The surface covered by this binder had two main parts: one face of a helix, and a neighbouring stretch of β-sheet bearing aromatic and positively charged side chains. It belonged to the KH-like domain of the GTPase Der from Mycoplasmopsis agalactiae.

Target sequence: REIKPSVLTNLIRESQLIQPAPPYNGGRLNIYFARKTENKIPTFIFFVNNKKFVHFSYQRFLEKQIRQNIEYTGCPINIIFKNKS

Starting minibinder, 93 residues: MPHKKELRKLIKKARKLAKAIDNDSSVFPEKSKKVVKILKRQVKLLGKRADEDILYMLEALADFAEEGNPRKAKLFAEVADFMLSEIEEIVNQ

This is the structural model for those sequences.
Amino acid sequence: REIKPSVLTNLIRESQLIQPAPPYNGGRLNIYFARKTENKIPTFIFFVNNKKFVHFSYQRFLEKQIRQNIEYTGCPINIIFKNKS
Amino acid sequence: MPHKKELRKLIKKARKLAKAIDNDSSVFPEKSKKVVKILKRQVKLLGKRADEDILYMLEALADFAEEGNPRKAKLFAEVADFMLSEIEEIVNQ
């Protein structure tokens, strides 16, 4: 249902420790922070060093971590990557 | 922008505390509460300039500080530093 910001932030940190992002497009993805929006479709915004470093398989891994650790199994979710401004 | 000088001073103070937390998790319960207090003051001074991202980060940091678990000290410091960088960008516009 609702996920506390601290719980989401910790989940994404733990996910990166379990499986670091692979090198892709000239660099390695680092996710500094994650936020959930309050849209009809739950949307997770990841603040990253450079979104061009996101490999599709890593996005699938992050999505799987969200679904397994939060009650979103079988629900549509969106993931958006934003560069640290 | 109003409060620029105070906001910059608070950024410096909070960064020093966050660095201390990153270097020594044993200080986390005490110093994390000080960081959250500074961040709450900064959000108040920012007013409407404190966007949803900043407010969400503050909520996360406040929860971590309330929990007081030293194992999350490095995570706290990382998020705090990110939030302070976002505030600094707003101040320097």
């Amino acid at each position: 249902r609702e996920i506390k910001p601290s719980v989401l932030t910790n989940l994404i940190r733990e996910s990166q420790l379990i499986q670091p992002a692979p090198p892709y497009n000239g660099g390695r993805l680092n996710i500094y922070f994650a936020r959930k929006t309050e849209n009809k479709i739950p949307t997770f915004i990841f603040f990253v060093n450079n979104k061009k470093f996101v490999h599709f398989s890593y996005q699938r891994f992050l999505e799987k971590q969200i679904r397994q650790n939060i009650e979103y199994t079988g629900c549509p979710i969106n993931i958006i990557f934003k560069n640290k401004s | 922008m109003p409060h620029k000088k105070e906001l910059r001073k608070l950024i410096k103070k909070a960064r020093k505390l966050a660095k201390a937390i990153d270097n020594d998790s044993s200080v986390f319960p005490e110093k994390s509460k000080k960081v959250v207090k500074i961040l709450k003051r900064q959000v108040k001074l920012l007013g409407k300039r404190a966007d949803e991202d900043i407010l969400y980060m503050l909520e996360a940091l406040a929860d971590f500080a309330e929990e007081g678990n030293p194992r999350k000290a490095k995570l706290f410091a990382e998020v705090a530093d990110f939030m302070l960088s976002e505030i600094e960008e707003i101040v320097n516009q």

Nothing here was measured: the structures were predicted, and every binding outcome was inferred from them.

In the starting design, binder helix 3 ran from target Arg35, Phe47 and Phe33 on the sheet to Pro5 and Ser6 on the target helix. Binder helix 4 met target Thr9, Asn10 and Arg13, crossed the sheet, and reached the target's terminal Lys84 and Ser85. Each variant was built on the best design so far and compared with it.

The first variant combined M57Y and E89L, and its predicted binding was diminished. Binder Tyr57 lay against target Phe33, as methionine had, while Leu89 settled against target Ser85, which glutamate had only grazed. These contacts did not explain the decline or show which mutation caused it, and neither was kept.

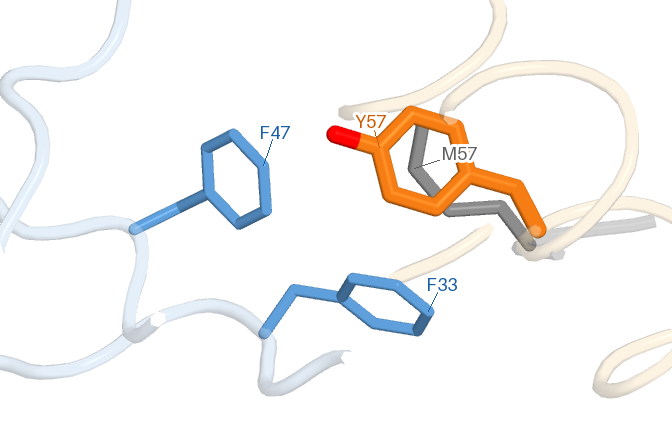
M57Y beside target Phe33 and Phe47, with the old side chain in gray, the new one in orange and target residues in blue. Each close-up shows one of several predicted models, with close polar atoms joined by dashes; the text follows the consensus of the predictions, so the two can differ.

The binder with D63Y was predicted to underperform the starting design by a wide margin. Asp63, on binder helix 3, had hydrogen-bonded to target Ser6. Tyrosine still touched that serine but lost the bond, and binder Leu75 parted from target Asn10. A short carboxylate probably suited the serine hydroxyl much better than a bulky ring did, and Asp63 stayed.

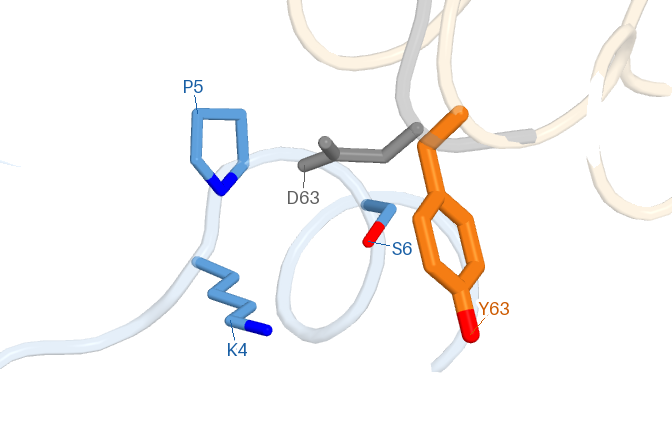
D63Y with target Lys4, Pro5 and Ser6.

Under K72Y, computed binding to the target was better. Position 72 lay in the binder loop before helix 4, where lysine and tyrosine alike only brushed target Asn10, so the contacts offered no reason for the gain. This variant became the best design so far.

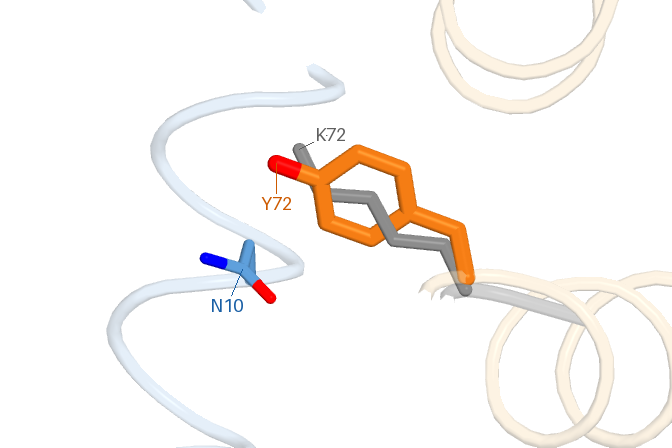
K72Y near target Asn10.

Per the model, D53Y together with R71P probably lowered affinity sharply. Binder Asp53 had formed a salt bridge with target Arg35 and rested on target Phe47, whereas Arg71, in the binder loop, had no steady contact. The variant could not be placed reliably on the target. Losing the charge pair or constraining the loop with proline could each have contributed, and both mutations were dropped.

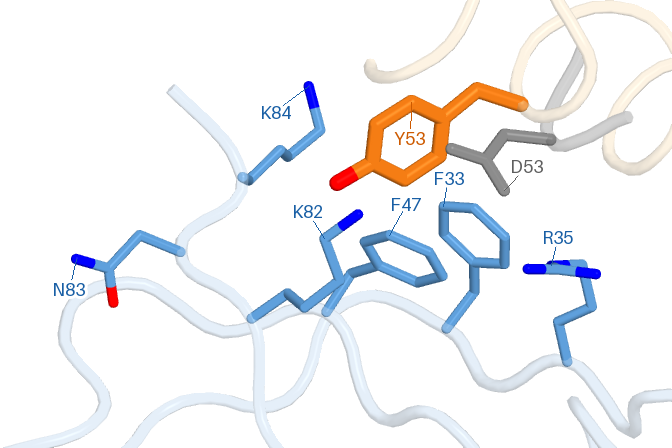
D53Y amid target residues including Phe33, Arg35, Phe47 and Lys82.

Against the best design so far, E89D was predicted to leave binding essentially unchanged. Near the end of binder helix 4, either acid made only glancing contact with target Lys84 and Ser85, so shortening the side chain apparently had little to disturb. Glu89 was retained.

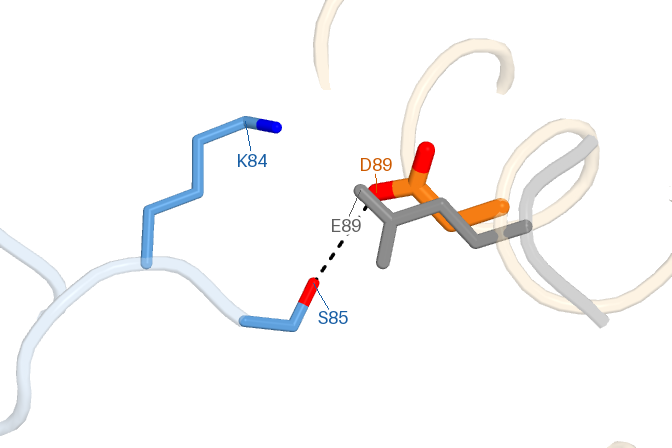
E89D beside target Lys84 and Ser85.

In the E59F variant, the modelled association with the target was about as strong as before. Both glutamate and phenylalanine leaned from binder helix 3 onto target Pro5. The ring found no additional partner, suggesting that the carbon stem of glutamate already supplied the useful contact. The mutation was not carried forward.

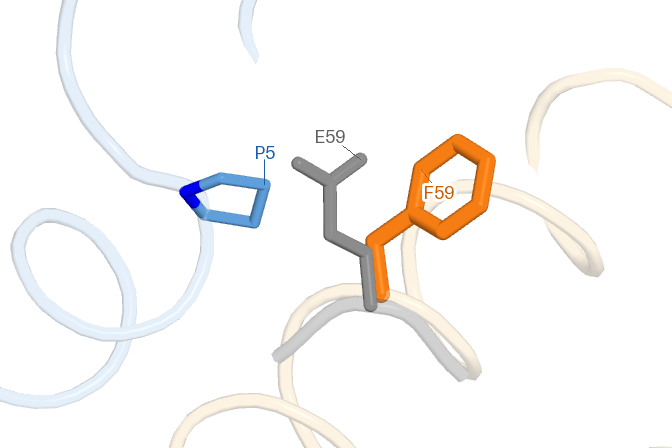
E59F next to target Pro5.

The next variant paired Y56A with Y72K, and predicted binding was enhanced. Tyr56, on binder helix 3, had touched target Pro5, Leu8, Phe33 and Arg35; alanine reached only Phe33 and Arg35. Binder Lys72 skimmed target Asn10, as tyrosine had. Elsewhere, binder Ala60 met target Ser6, binder Glu86 hydrogen-bonded to the backbone of target Ser85, and binder Glu89 closed on that same serine, although binder Phe64 left target Thr9.

Because Y72K restored the original lysine, this variant differed from the start only by Y56A, which pointed to alanine as the source of the gain. A smaller side chain may have let the helices seat more favorably. Both mutations were carried forward.

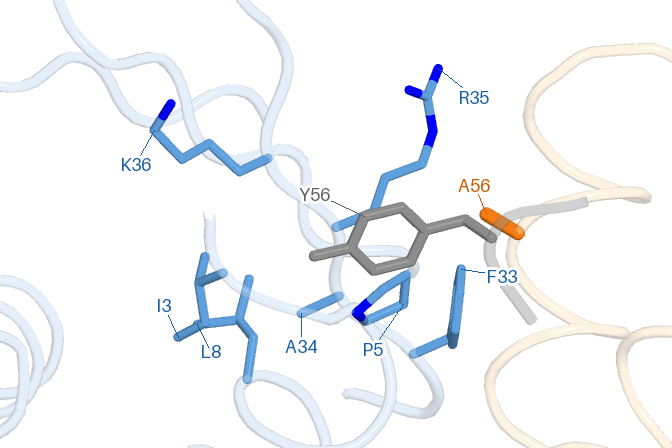
Y56A among target residues including Pro5, Leu8, Phe33 and Arg35.

The binder with A56F fell far short of the best design so far in predicted binding. The ring regained target Pro5 and Leu8, and binder Phe64 returned to target Thr9, but binder Glu86 lost its bond to the backbone of target Ser85. More contact at position 56 thus went with a poorer result, plausibly because the ring acted as a wedge. Alanine stayed.

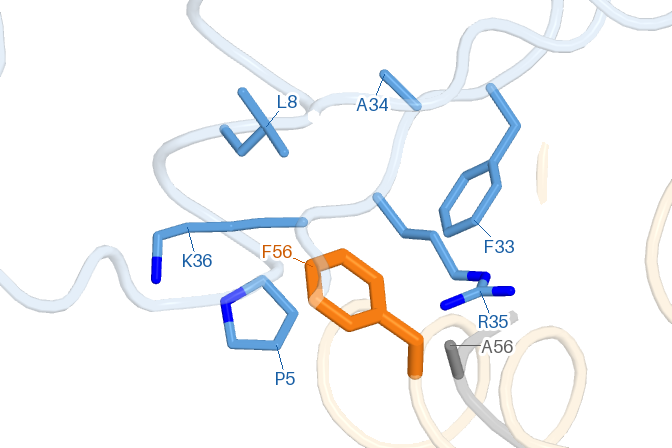
A56F with nearby target residues including Pro5, Leu8, Phe33 and Arg35.

Under F82W, expected binding was largely unaffected. Phe82, on binder helix 4, had nestled against target Tyr32, Phe33, Phe47 and Lys84. Tryptophan gave up Phe33 and added target Val48 and Asn83. Binder Met57 and Ala60 gained contact with the sheet, while contacts with target Asn10 and Ser85 were lost. The gains and losses seemed to cancel, and phenylalanine was kept.

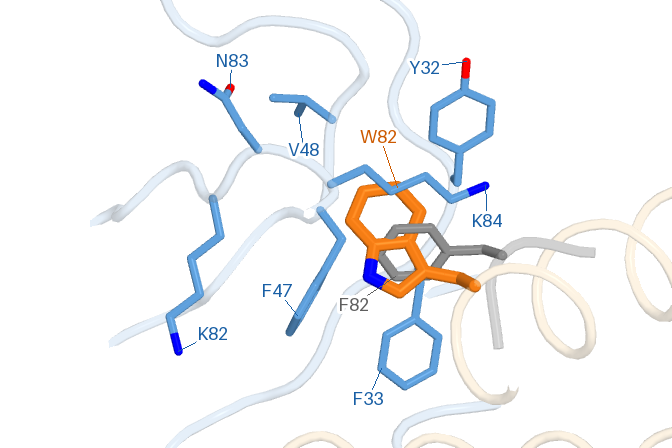
F82W among target residues including Tyr32, Phe33, Phe47, Val48 and Lys84.

According to the model, M57F probably did little to alter affinity. On binder helix 3, phenylalanine kept methionine's contact with target Phe33 and extended to target Phe47, a reasonable match of nonpolar surfaces. Binder Lys72 gained a hydrogen bond to target Asn10, but binder Glu86 lost its bond to the target backbone, perhaps another even trade. Met57 remained.

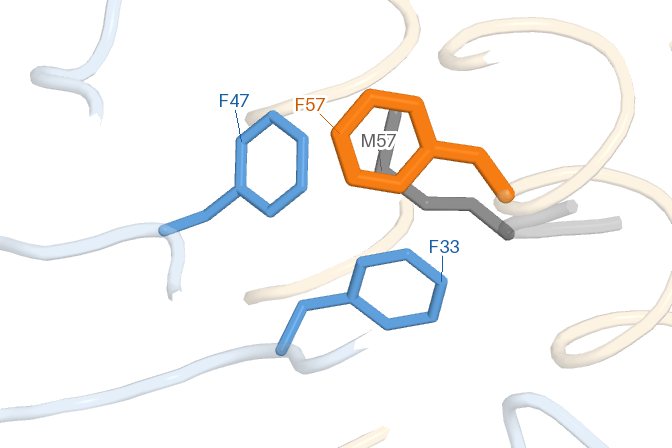
M57F beside target Phe33 and Phe47.

Against the best design so far, E59G with F82D was predicted to make a far poorer binder. Binder Glu59 had covered target Pro5, and binder Phe82 the aromatic patch of the sheet; after mutation, no dependable bound arrangement emerged. Glycine can destabilize a helix, and aspartate is costly to bury against aromatic rings, but the two effects could not be separated. The variant was set aside.

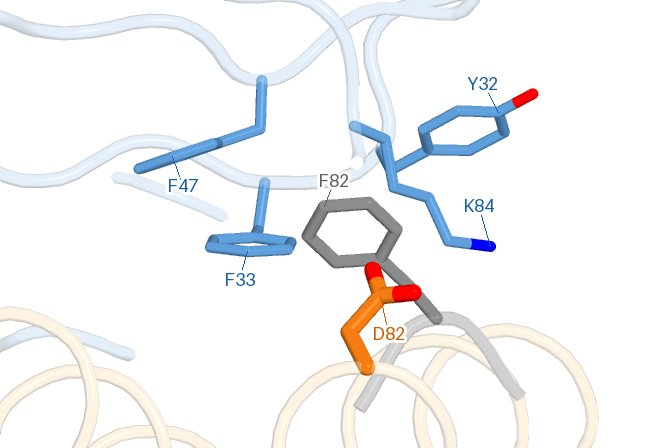
F82D with target Tyr32, Phe33, Phe47 and Lys84.

In the D53M variant, computed binding was much weaker than in the best design so far. Binder Asp53 had formed salt bridges with target Arg35 and Lys82. Methionine preserved the contact with target Phe47 but could pair with neither charge. This single mutation suggested that the negative charge was what mattered, in keeping with the earlier variant containing D53Y. Aspartate was retained.

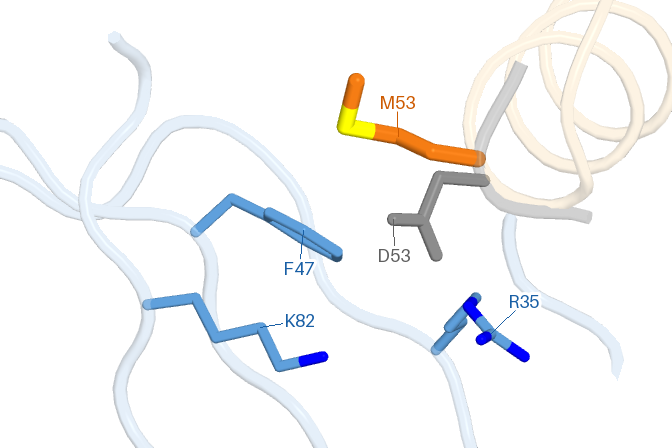
D53M with target Arg35, Phe47 and Lys82.

With the mutation F64A, predicted binding was greatly diminished. Phe64, on binder helix 3, had rested on target Ser6, whereas alanine made no lasting contact. Binder Ala60, Asp63 and Leu75 each lost some packing against the target helix, while new contacts formed with target Tyr32 and Phe33. The ring, which was kept, probably steadied the binder on the helical side of the site.

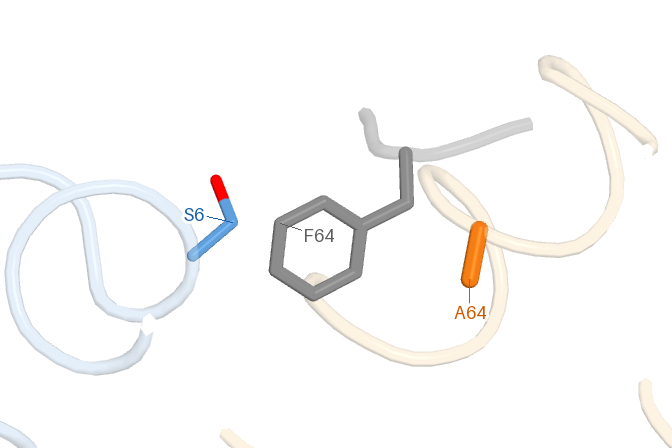
F64A near target Ser6.

The binder with E89L roughly matched the best design so far in modelled affinity. Leucine lay against target Ser85 just as glutamate did, and it was not adopted. This result cast suspicion on M57Y in the first variant, although the background had since changed. Since phenylalanine was tolerated at binder position 57, the tyrosine hydroxyl may have been the difficulty.

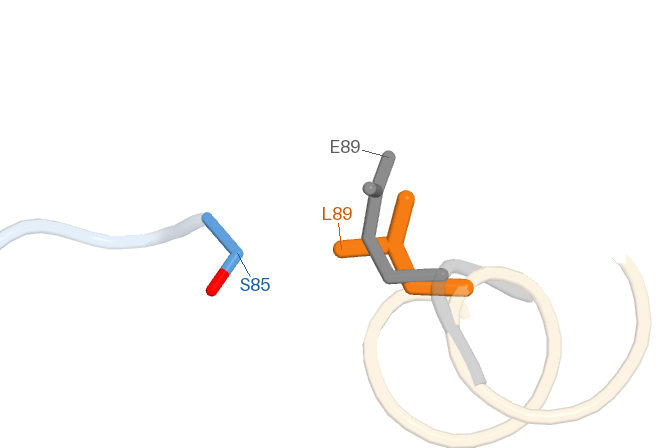
E89L next to target Ser85.

Under E78G, binding to the target was predicted to be better. Glu78, on binder helix 4, had scarcely reached target Asn30, and glycine was similarly marginal at target Tyr32. The gains appeared on binder helix 3, where Met57, Ala60 and Phe64 picked up target Phe47, Phe33 and Thr9, respectively. Removing the side chain may have allowed a closer fit that outweighed glycine's usual cost in a helix. This became the best design so far.

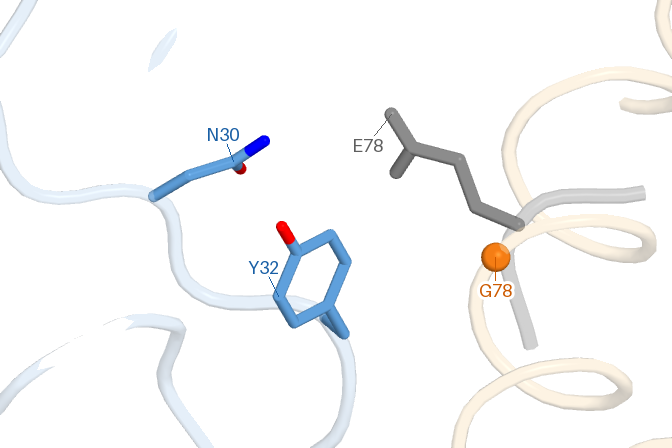
E78G with target Asn30 and Tyr32.

Per the model, A56I probably lowered affinity for the target. Isoleucine touched target Pro5, Phe33 and Arg35, all of which alanine now reached, and binder Glu52 added packing against Arg35. The branched side chain brought bulk without a new partner, consistent with limited room at this position. Ala56 was kept.

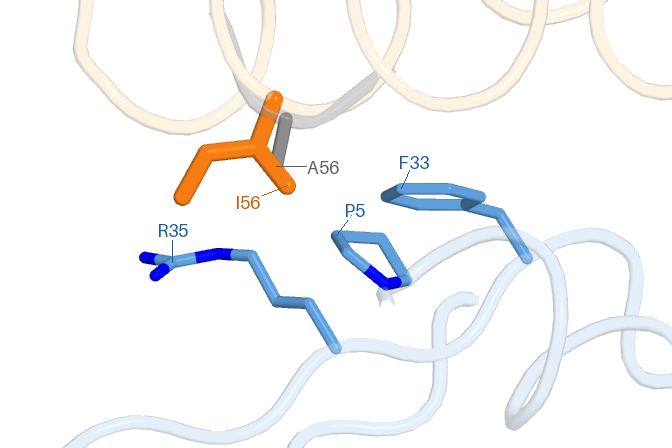
A56I beside target Pro5, Phe33 and Arg35.

Relative to the best design so far, A60M was expected to yield a poorer binder. Ala60, on binder helix 3, had fitted against target Pro5, Ser6 and Phe33. Methionine also reached target Thr9, but binder Phe64 lost that residue, binder Met57 lost target Phe47, and the backbone of binder Arg71 lost a hydrogen bond to target Arg13. Despite new contacts with target Asn10 and Tyr32, the longer side chain seemed to disturb the surrounding fit, and it was not kept.

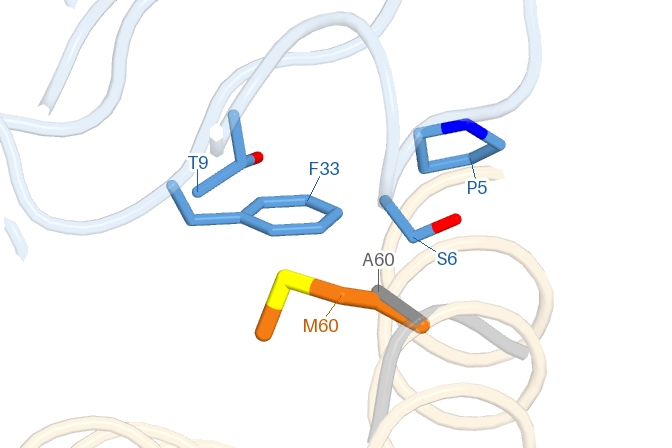
A60M with target Pro5, Ser6, Thr9 and Phe33.

The best design overall differed from the start by Y56A and E78G. It was predicted to bind far better than the start, and its interface was modelled with confidence.

Final sequence: MPHKKELRKLIKKARKLAKAIDNDSSVFPEKSKKVVKILKRQVKLLGKRADEDILAMLEALADFAEEGNPRKAKLFAGVADFMLSEIEEIVNQ

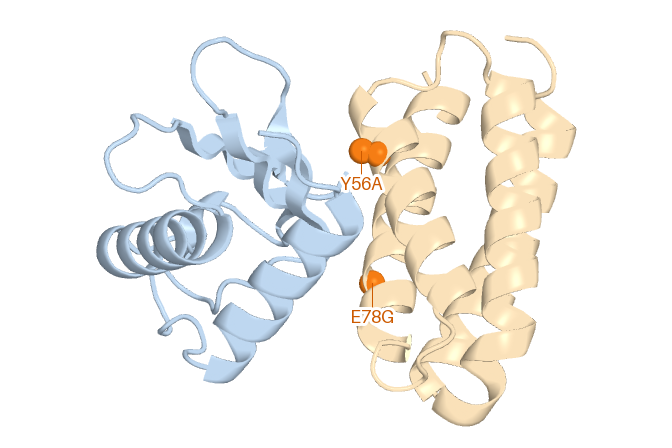
The final complex, with the target in pale blue, the binder in pale orange and the changes Y56A and E78G as orange spheres.

Taken together, the predictions favored a binder with an acid at position 53, facing target Arg35 and Lys82, and a short hydrogen-bond acceptor at 63, where aspartate engaged target Ser6 and, in the final design, Lys4. They also favored an aromatic ring at binder position 64, against the target helix. Over the target's aromatic patch, phenylalanine or tryptophan served at binder position 82, and methionine or phenylalanine at 57. Binder positions 59 and 89 tolerated the single mutations tried, without benefit.

Around these anchors, the predictions favored small binder residues: alanine at 56 and 60, and glycine at 78. They argued against adding bulk there, replacing the aspartates at 53 and 63, or trimming Phe64, and, less certainly, against tyrosine at 57 or an acid at 82. In the models, this target was best served by a few well-matched charged and aromatic side chains, with neighbours small enough to let them settle.